Biochemist: The target is an HNH nuclease domain-containing protein from Certrevirus, perhaps one domain of it. Here are the two sequences.
Target: MTKEELHQRVLYRKDGKLIWKERFPKDRFVKTFNTLYAGKEVGSLTETGYLETCIDQNKYLVHRLVFLYHHGYLPEFVEHKDRDGLNNRIDNLRESTHGQNMQNVGIKKNNKSGAVVKGVSQYGKHNKWRVQIMADKVLHTKASFETKELAEDYARVLIKKLHKDFAREK
Starting binder, an 80-residue minibinder: SMSADERLAERRRLARAIKKSKGDEAKRYVRELRDVPFSADEKEEVIDEAKDLWLWKIGTKNPDEAVGDALADVIEELMQ

Predicted structure:
């Protein structure tokens, strides 16, 4: 994937989101693509806590595409300066030679959503809530909670479960 | 009835099967995927998963057109 190929397919928006461009010429599948994706945010949330998309049967992390969009190359790793895996503003992204970003996603002392339970944050254009808790180098995540309180309830149970498992390993 | 975790695991199993198969086999998995129950709070996630599968099957040089159409039908039904 080149910068030029990416610019043909997406637009960067100042909030860090990539937006699918309308495609041409319009055949049956292009019409379906335009109905499903054109003008909409690129990427779907995965268990890794990052947005992911598929282009030409290759999986891409959206923050890596944002980096490619602006810098014209892909480093070994791209990390989030604020450790929020969904904040893909170009000024929040930096190149790295170590894959430690995965271990820090969703673990923030004072999260941006104002939630009182660690690992709970708001995401996406639908104002949904998710839980992301890193334990033993594994990201535990669940999304699509309709309210902050539901996500917090889930997170409390998950933290207790993970704490018990950690204590047993001693 | 299936728990939320069991529903998610089944959707993931079927998604992998659809990605790895073609033609009539993949269409059978698409039908199975359509029949997996989901709660109202899962609907947007299920729609997004089906869209990602469609993008996978059509975004290649040799798209599986019949499977792509079957997925588009599932997506349209979900979005009602």
């Amino acid at each position: 994937m080149t910068k030029e190929e990416l610019h043909q397919r997406v637009l960067y928006r100042k909030d860090g989101k990539l937006i699918w461009k309308e495609r041409f010429p319009k055949d049956r599948f292009v019409k379906t693509f335009n109905t499903l994706y054109a003008g909409k945010e690129v990427g779907s949330l995965t268990e890794t806590g990052y947005l992911e998309t598929c282009i030409d049967q290759n999986k891409y992390l959206v923050h890596r595409l944002v980096f490619l969009y602006h810098h014209g190359y892909l480093p070994e790793f791209v990390e989030h300066k604020d450790r929020d895996g969904l904040n893909n503003r170009i000024d929040n992204l930096r190149e790295s030679t170590h894959g430690q970003n995965m271990q820090n996603v969703g673990i923030k002392k004072n999260n941006k959503s104002g939630a009182v339970v660690k690992g709970v944050s708001q995401y996406g254009k639908h104002n949904k809530w998710r839980v992301q808790i890193m334990a033993d180098k594994v990201l535990h995540t669940k999304a699509s909670f309709e309210t902050k309180e539901l996500a917090e309830d889930y997170a409390r149970v998950l933290i207790k479960k993970l704490h018990k498992d950690f204590a047993r390993e001693k | 009835s299936m728990s939320a975790d069991e529903r998610l695991a089944e959707r993931r199993r079927l998604a992998r099967a659809i990605k790895k198969s073609k033609g009539d086999e993949a269409k059978r998995y698409v039908r199975e995927l359509r029949d997996v129950p989901f709660s109202a709070d899962e609907k947007e996630e299920v729609i997004d998963e089906a869209k990602d599968l469609w993008l996978w099957k059509i975004g290649t040089k040799n798209p599986d057109e019949a499977v792509g159409d079957a997925l588009a039908d599932v997506i349209e039904e979900l979005m009602q």
Where does the binder sit?

Structural biologist: Mostly on a target helix, at R28, F29, T32, F33, L36 and Y37, with W20, S44, C54, D56 and Q57 beside it. The binder's helix 3 supplies W54, L55, W56 and I58 against the greasy surface, while E65 and D69 on helix 4 form salt bridges with the target's R28. All of this, structures and outcomes alike, is computed, not measured.

Biochemist: The first trial is W54Y, in helix 3. What does W54 do, and how does tyrosine fare?

Structural biologist: The mutation is computed to be unfavorable, so the template stays as it was. W54 lies against the target's T32, F33, L36 and Y37. With Y54 the prediction doesn't settle on a clear binding arrangement. Tyrosine keeps an aromatic ring but is smaller and more polar; the contacts alone don't show why that matters here.

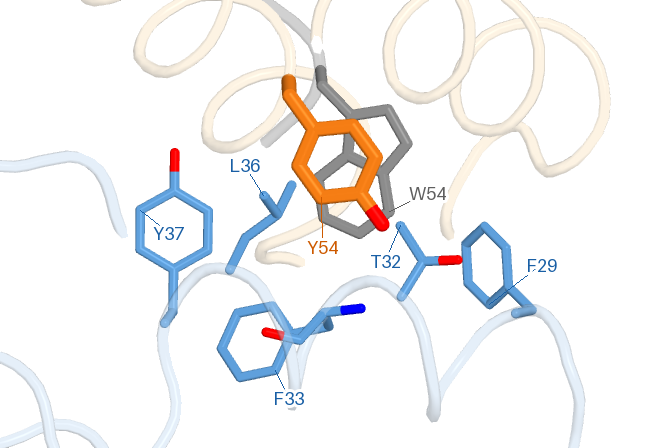
Close-up of W54Y, with the old side chain gray, the new one orange and the target's F29, T32, F33, L36 and Y37 blue. Dashes in these pictures mark polar contacts in a single prediction; a bond that most other predictions lack is treated as absent in the text.

Biochemist: Next is E44N, also in helix 3, trading a negative charge for a neutral polar group. Does the target notice?

Structural biologist: Hardly: the mutation is predicted to be tolerated, with no real change, and the template keeps E44. Neither side chain holds a steady contact with the target, which probably explains the indifference.

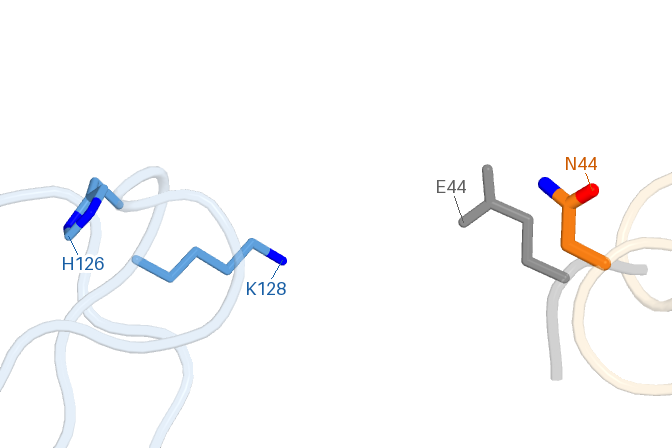
Close-up of E44N, with the target's H126 and K128.

Biochemist: K51T, near the start of the same helix-3 stretch. What is lysine doing there?

Structural biologist: Threonine is predicted to be strongly damaging, and K51 stays. The backbone of K51 hydrogen-bonds to the target's Y37, while its side chain sits near the target's K40, a like charge. With T51 no dependable binding pose emerges. Losing a repulsion might have been expected to help, so charge near K40 can't be the whole story; threonine is also much shorter, which may matter more.

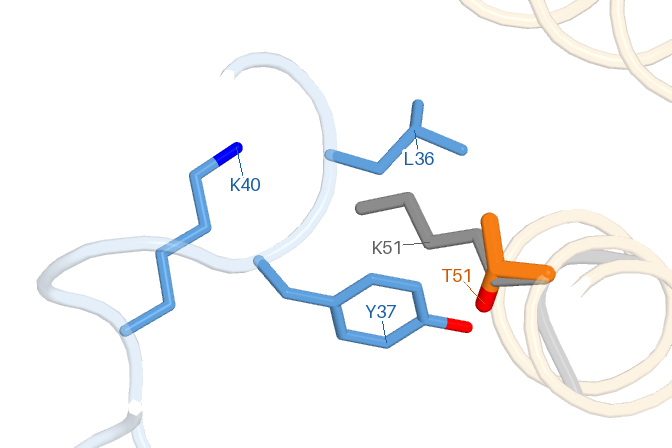
Close-up of K51T, the variant laid onto the earlier design's pose, with the target's L36, Y37 and K40.

Biochemist: K19R, in helix 1, keeps the positive charge but changes the group that carries it. What happens?

Structural biologist: It is computed to be neutral, and the template keeps K19. Both side chains sit near the target's K59, another positive charge. Since the charge is the same before and after, the lack of effect is unsurprising.

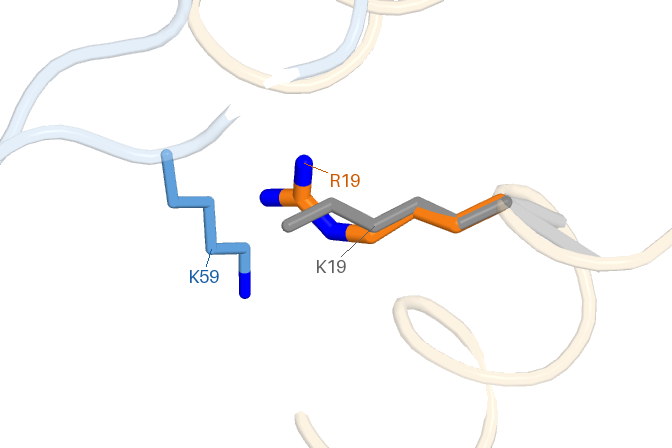
Close-up of K19R, the old binder laid onto the new pose, with the target's K59.

Biochemist: Back to position 51, this time with K51S. Serine is small and polar. Is it any different from threonine?

Structural biologist: No, it is again computed to be strongly unfavorable, and lysine remains. The contact with Y37 and the closeness to K40 give way to a model without a trustworthy pose. Like threonine, serine lacks lysine's length and charge, a plausible but unproven reason.

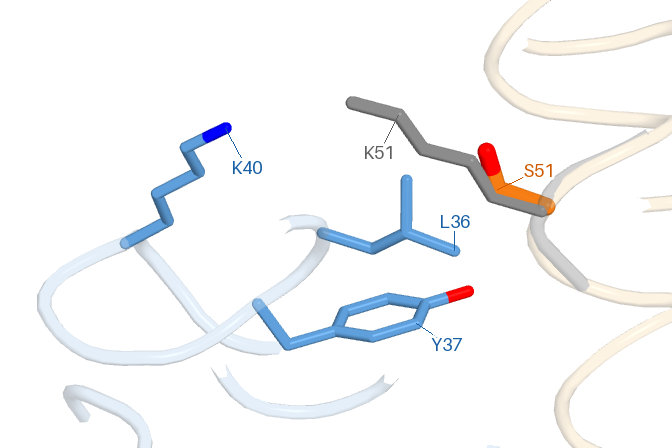
Close-up of K51S, the variant laid onto the earlier design's pose, with the target's L36, Y37 and K40.

Biochemist: L55I, in helix 3, swaps one greasy side chain for another of the same size. What does L55 touch?

Structural biologist: It nestles among the target's W20, F33, Y37 and C54. Isoleucine there is predicted to be highly damaging, so L55 stays. The binding arrangement can no longer be predicted with confidence. Size and greasiness are matched, so the likely culprit is shape: isoleucine branches closer to the backbone.

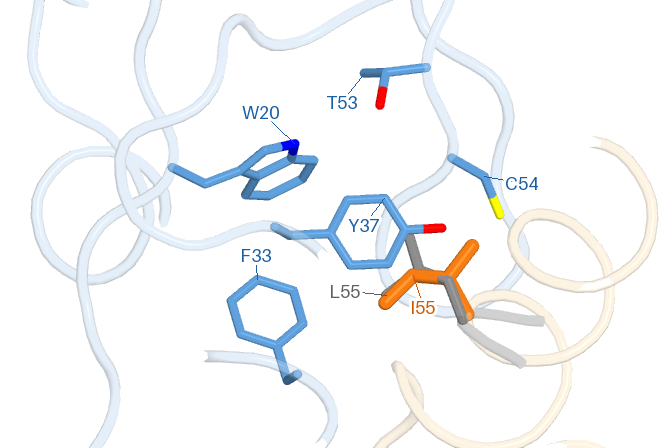
Close-up of L55I, with the target's W20, F33, Y37, T53 and C54.

Biochemist: W56V, one residue along, replaces a large aromatic side chain with a small greasy one. How does it do?

Structural biologist: Badly: the mutation is computed to be strongly unfavorable, and the template keeps W56. The tryptophan covers the target's C54, Q57 and K59, and its backbone hydrogen-bonds to Q57. V56 leaves the model without a reliable pose. Valine has no ring and far less surface, which probably costs it.

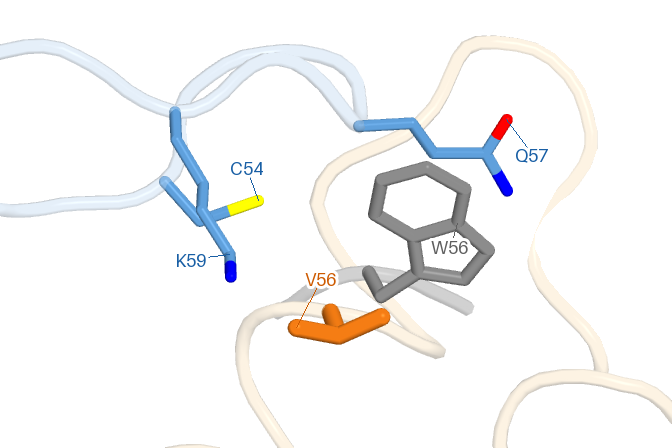
Close-up of W56V, with the target's C54, Q57 and K59.

Biochemist: K51V puts a compact, greasy side chain next to the target's Y37 and K40. What is the outcome?

Structural biologist: Strongly damaging, by prediction, and K51 is retained. Once more the model finds no convincing pose. Valine is short and uncharged, as threonine and serine are, so the same tentative reading holds.

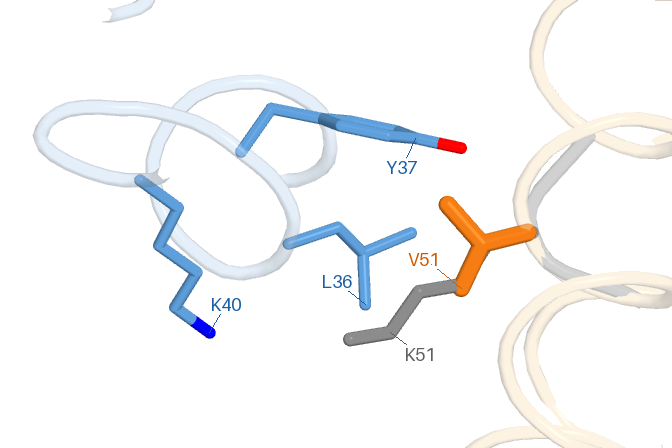
Close-up of K51V, the variant laid onto the earlier design's pose, with the target's L36, Y37 and K40.

Biochemist: D52K, the neighbor in helix 3, reverses a charge. What does D52 contribute, and what does lysine do?

Structural biologist: The mutation is predicted to be advantageous, and K52 is carried forward in the template. D52 makes a backbone hydrogen bond to the target's Y37 and another hydrogen bond to S44. In this model K52 has only faint contact with those two residues, so the interface contacts don't explain the gain.

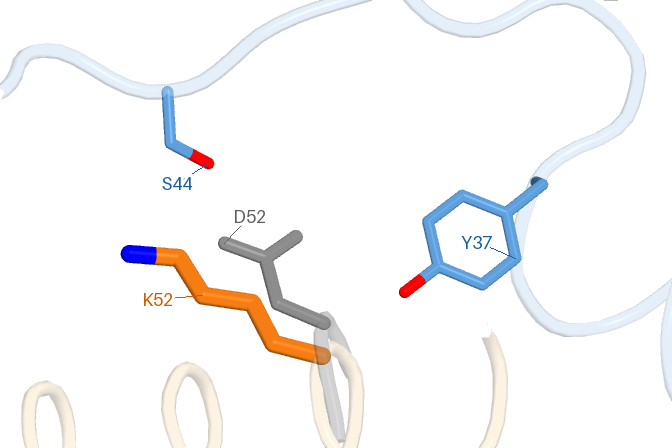
Close-up of D52K, with the target's Y37 and S44.

Biochemist: With K52 in place, K51E puts a negative charge near the target's K40. Does the swap from like to opposite charge pay?

Structural biologist: It does not; the mutation is computed to be strongly unfavorable, and K51 stays. On this template K51 also rests on L36, alongside its backbone hydrogen bond to Y37. E51 yields no settled pose. The result argues against a simple charge attraction to K40, and the contacts offer no better explanation.

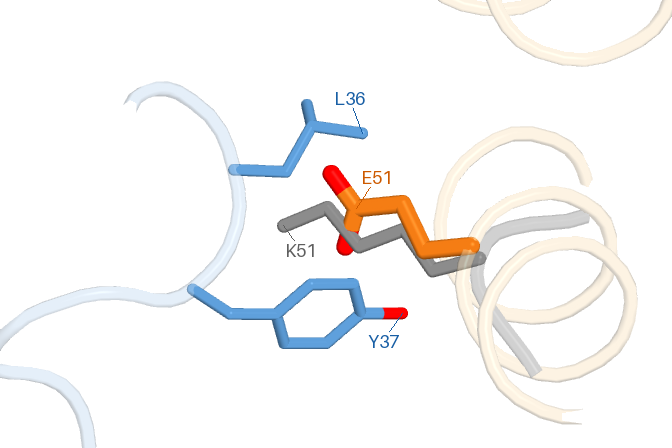
Close-up of K51E, with the target's L36 and Y37.

Biochemist: K51M keeps a long side chain but drops the charge. Is length enough?

Structural biologist: Apparently not, since methionine is predicted to be strongly damaging, and the template is unchanged. The contacts with L36 and Y37 again give way to an uncertain pose. Of the residues tried here, only lysine is both long and positively charged, so the position may need both.

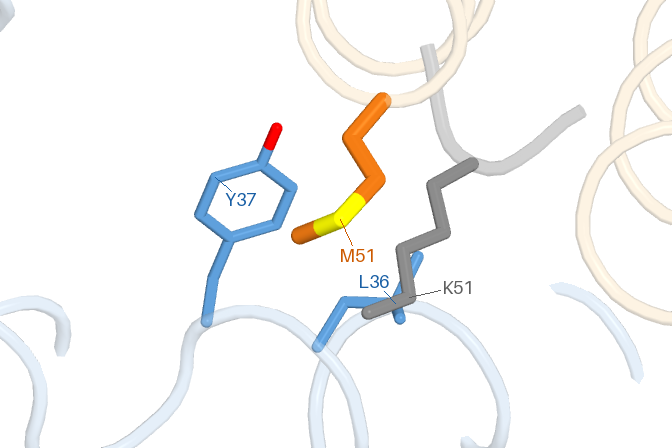
Close-up of K51M, with the target's L36 and Y37.

Biochemist: On to helix 4 and E65Y, which trades a negative charge for an aromatic ring. What is at stake?

Structural biologist: A salt bridge with the target's R28, plus contact with F29. The mutation is computed to be unfavorable, so E65 stays. Y65 still lies against F29, but the salt bridge is gone and the whole pose shifts. Losing the charge pairing is a likely part of the cost.

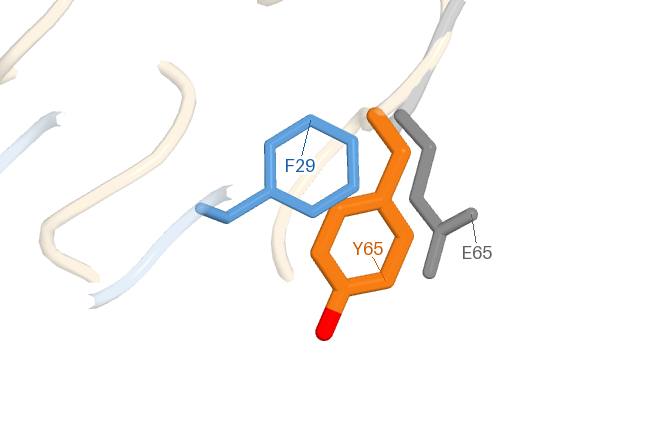
Close-up of E65Y, the old binder laid onto the new pose, with the target's F29.

Biochemist: L55Y brings a larger ring with a polar group to the spot where isoleucine was tried. What follows?

Structural biologist: A strongly damaging result, by prediction, and L55 is kept. Leucine touches the target's F33 and Y37 on this template, while Y55 gives no firm pose. Tyrosine is bigger and more polar than leucine, so it may suit this greasy spot poorly.

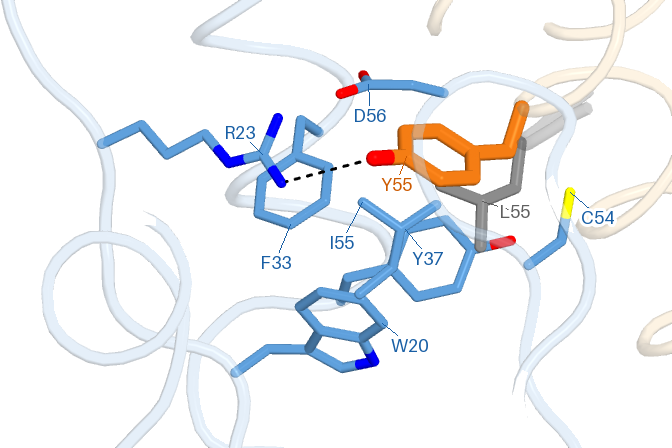
Close-up of L55Y, with the target's W20, R23, F33, Y37, C54, I55 and D56.

Biochemist: G68L, in helix 4, adds a greasy side chain where there is none. What does the target's F29 make of it?

Structural biologist: The mutation is computed to be strongly favorable, and L68 joins K52 in the template. G68 makes only marginal contact with F29, whereas L68 rests firmly against it. Greasy surface meeting an aromatic ring is a reasonable explanation.

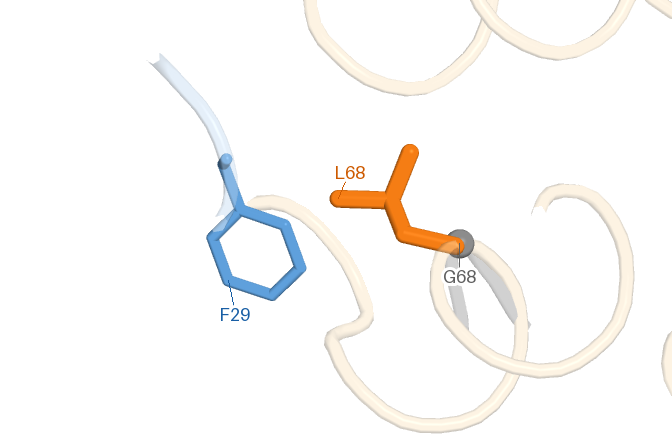
Close-up of G68L, the old binder laid onto the new pose, with the target's F29.

Biochemist: With L68 present, E65Y is tried again. Does the new template change the answer?

Structural biologist: No, it is still predicted to be damaging, and E65 stays. Y65 keeps the contact with F29 but loses the salt bridge with R28, as before. Elsewhere, K51 loses its contact with Y37, K52 its backbone hydrogen bond to Y37, and W54 its contact with F29. The lost charge pairing remains a fair inference.

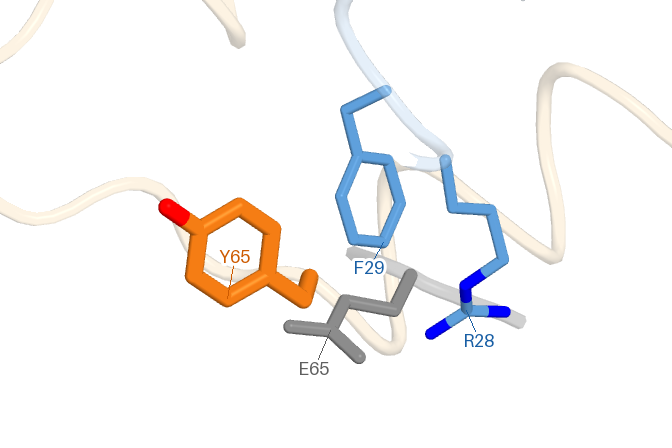
Close-up of E65Y on the newer template, with the target's R28 and F29.

Biochemist: D69S, also in helix 4, swaps a charged partner of the target's R28 for a small polar one. How does that compare?

Structural biologist: It is computed to be unfavorable, so D69 stays. The salt bridge becomes a plain hydrogen bond to R28. An uncharged serine probably holds a positive residue less strongly than aspartate does.

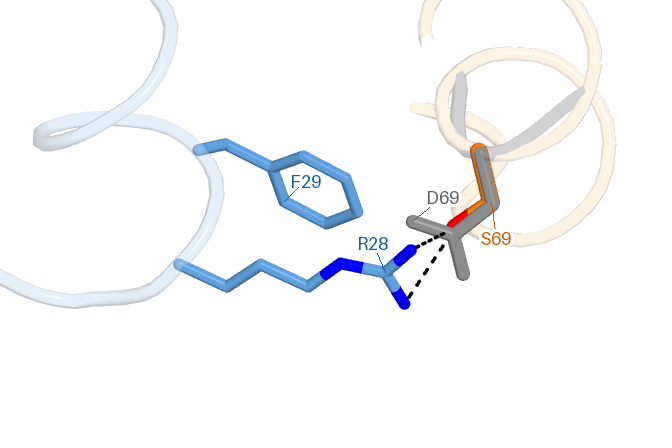
Close-up of D69S, the old binder laid onto the new pose, with the target's R28 and F29.

Biochemist: Now four mutations together: W54Y + W56F + D69S + A72I. The first two are in helix 3, the others in helix 4. What does the set do?

Structural biologist: As a set it is predicted to be advantageous, and all four enter the template. Y54 stays against T32, F33 and L36 and gains a hydrogen bond to the backbone of F29. F56 keeps W56's contacts with C54 and Q57, including the backbone hydrogen bond. S69 hydrogen-bonds to R28, and I72 reaches F29 and T32, where A72 touches nothing steadily. I58 also gains F33, while E65 loses its salt bridge with R28 and K19 is no longer near K59.

W54Y and D69S each did worse alone, on earlier templates, so the benefit belongs to the combination. The added greasy contact from I72 may contribute, but no trial isolates it.

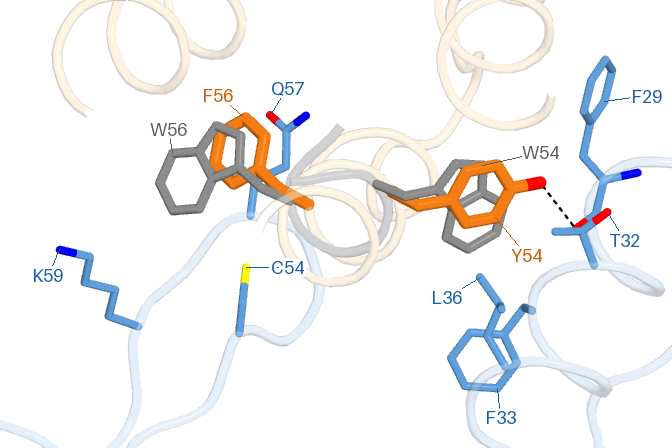
Close-up of W54Y and W56F, with the target's F29, T32, F33, L36, C54, Q57 and K59.

Biochemist: Another group: L55F + L68Y + S69A + I75L. Position 55 is in helix 3 and the rest are in helix 4. How does it fare?

Structural biologist: The group is computed to be strongly unfavorable, and none of it is carried forward. F55 keeps W20, F33 and Y37 and adds C54, and Y68 still meets F29. But A69 loses the hydrogen bond to R28, and L75 has little left of I75's contact with L36. F56 loses its backbone hydrogen bond to Q57, and I58 its contact with F29.

There are gains too: Y54 hydrogen-bonds to the backbone of F33, E76 forms a salt bridge with R28, and M79 reaches L36. Losing polar contact at R28 may hurt, but the trial can't assign blame to any one mutation.

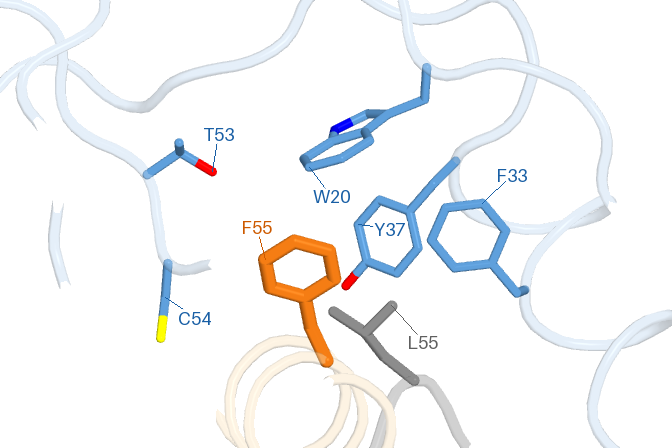
Close-up of L55F, with the target's W20, F33, Y37, T53 and C54.

Biochemist: So which design stands at the end?

Structural biologist: The template with D52K, G68L, W54Y, W56F, D69S and A72I, predicted to be far better than the start.
Final design: SMSADERLAERRRLARAIKKSKGDEAKRYVRELRDVPFSADEKEEVIDEAKKLYLFKIGTKNPDEAVLSALIDVIEELMQ

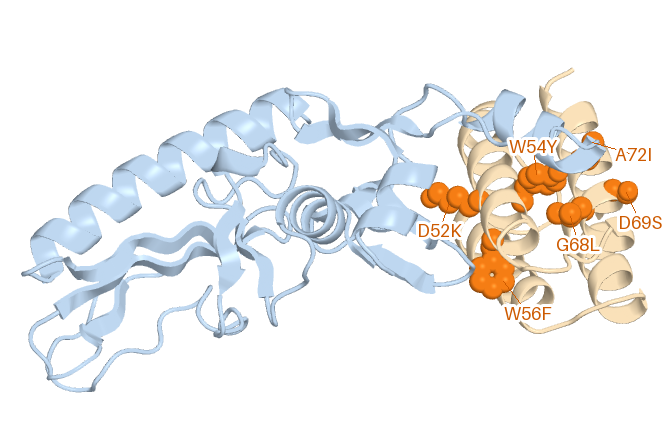
The whole final complex, target pale blue and binder pale orange, with the side chains that differ from the start as orange spheres.

Biochemist: What does this target want from a binder?

Structural biologist: The predictions favor a greasy helix-3 face against the target's F29, T32, F33, L36 and Y37. Position 55 wants leucine: isoleucine and tyrosine fail there alone, and phenylalanine fails within a group. Position 56 seems to want an aromatic ring, since valine fails while phenylalanine is accepted in a successful set. Position 54 carries a ring in every version tried, but tyrosine succeeds only in company. Position 51 should stay lysine; five replacements all fail, for reasons the contacts don't settle. Lysine is also favored at 52, again without a clear explanation.

Biochemist: And helix 4?

Structural biologist: Leucine at 68, covering F29, is the clearest single gain. Isoleucine at 72 adds greasy contact, though its own share is unknown. Near R28, the predictions favor keeping glutamate at 65 over tyrosine, and a polar or negative group at 69: aspartate beats serine when swapped alone, yet serine works in the winning set. Positions 19 and 44 look permissive to the mild changes tried. What to avoid is short or uncharged replacements at 51, reshaping the leucine at 55, and stripping the ring from 56.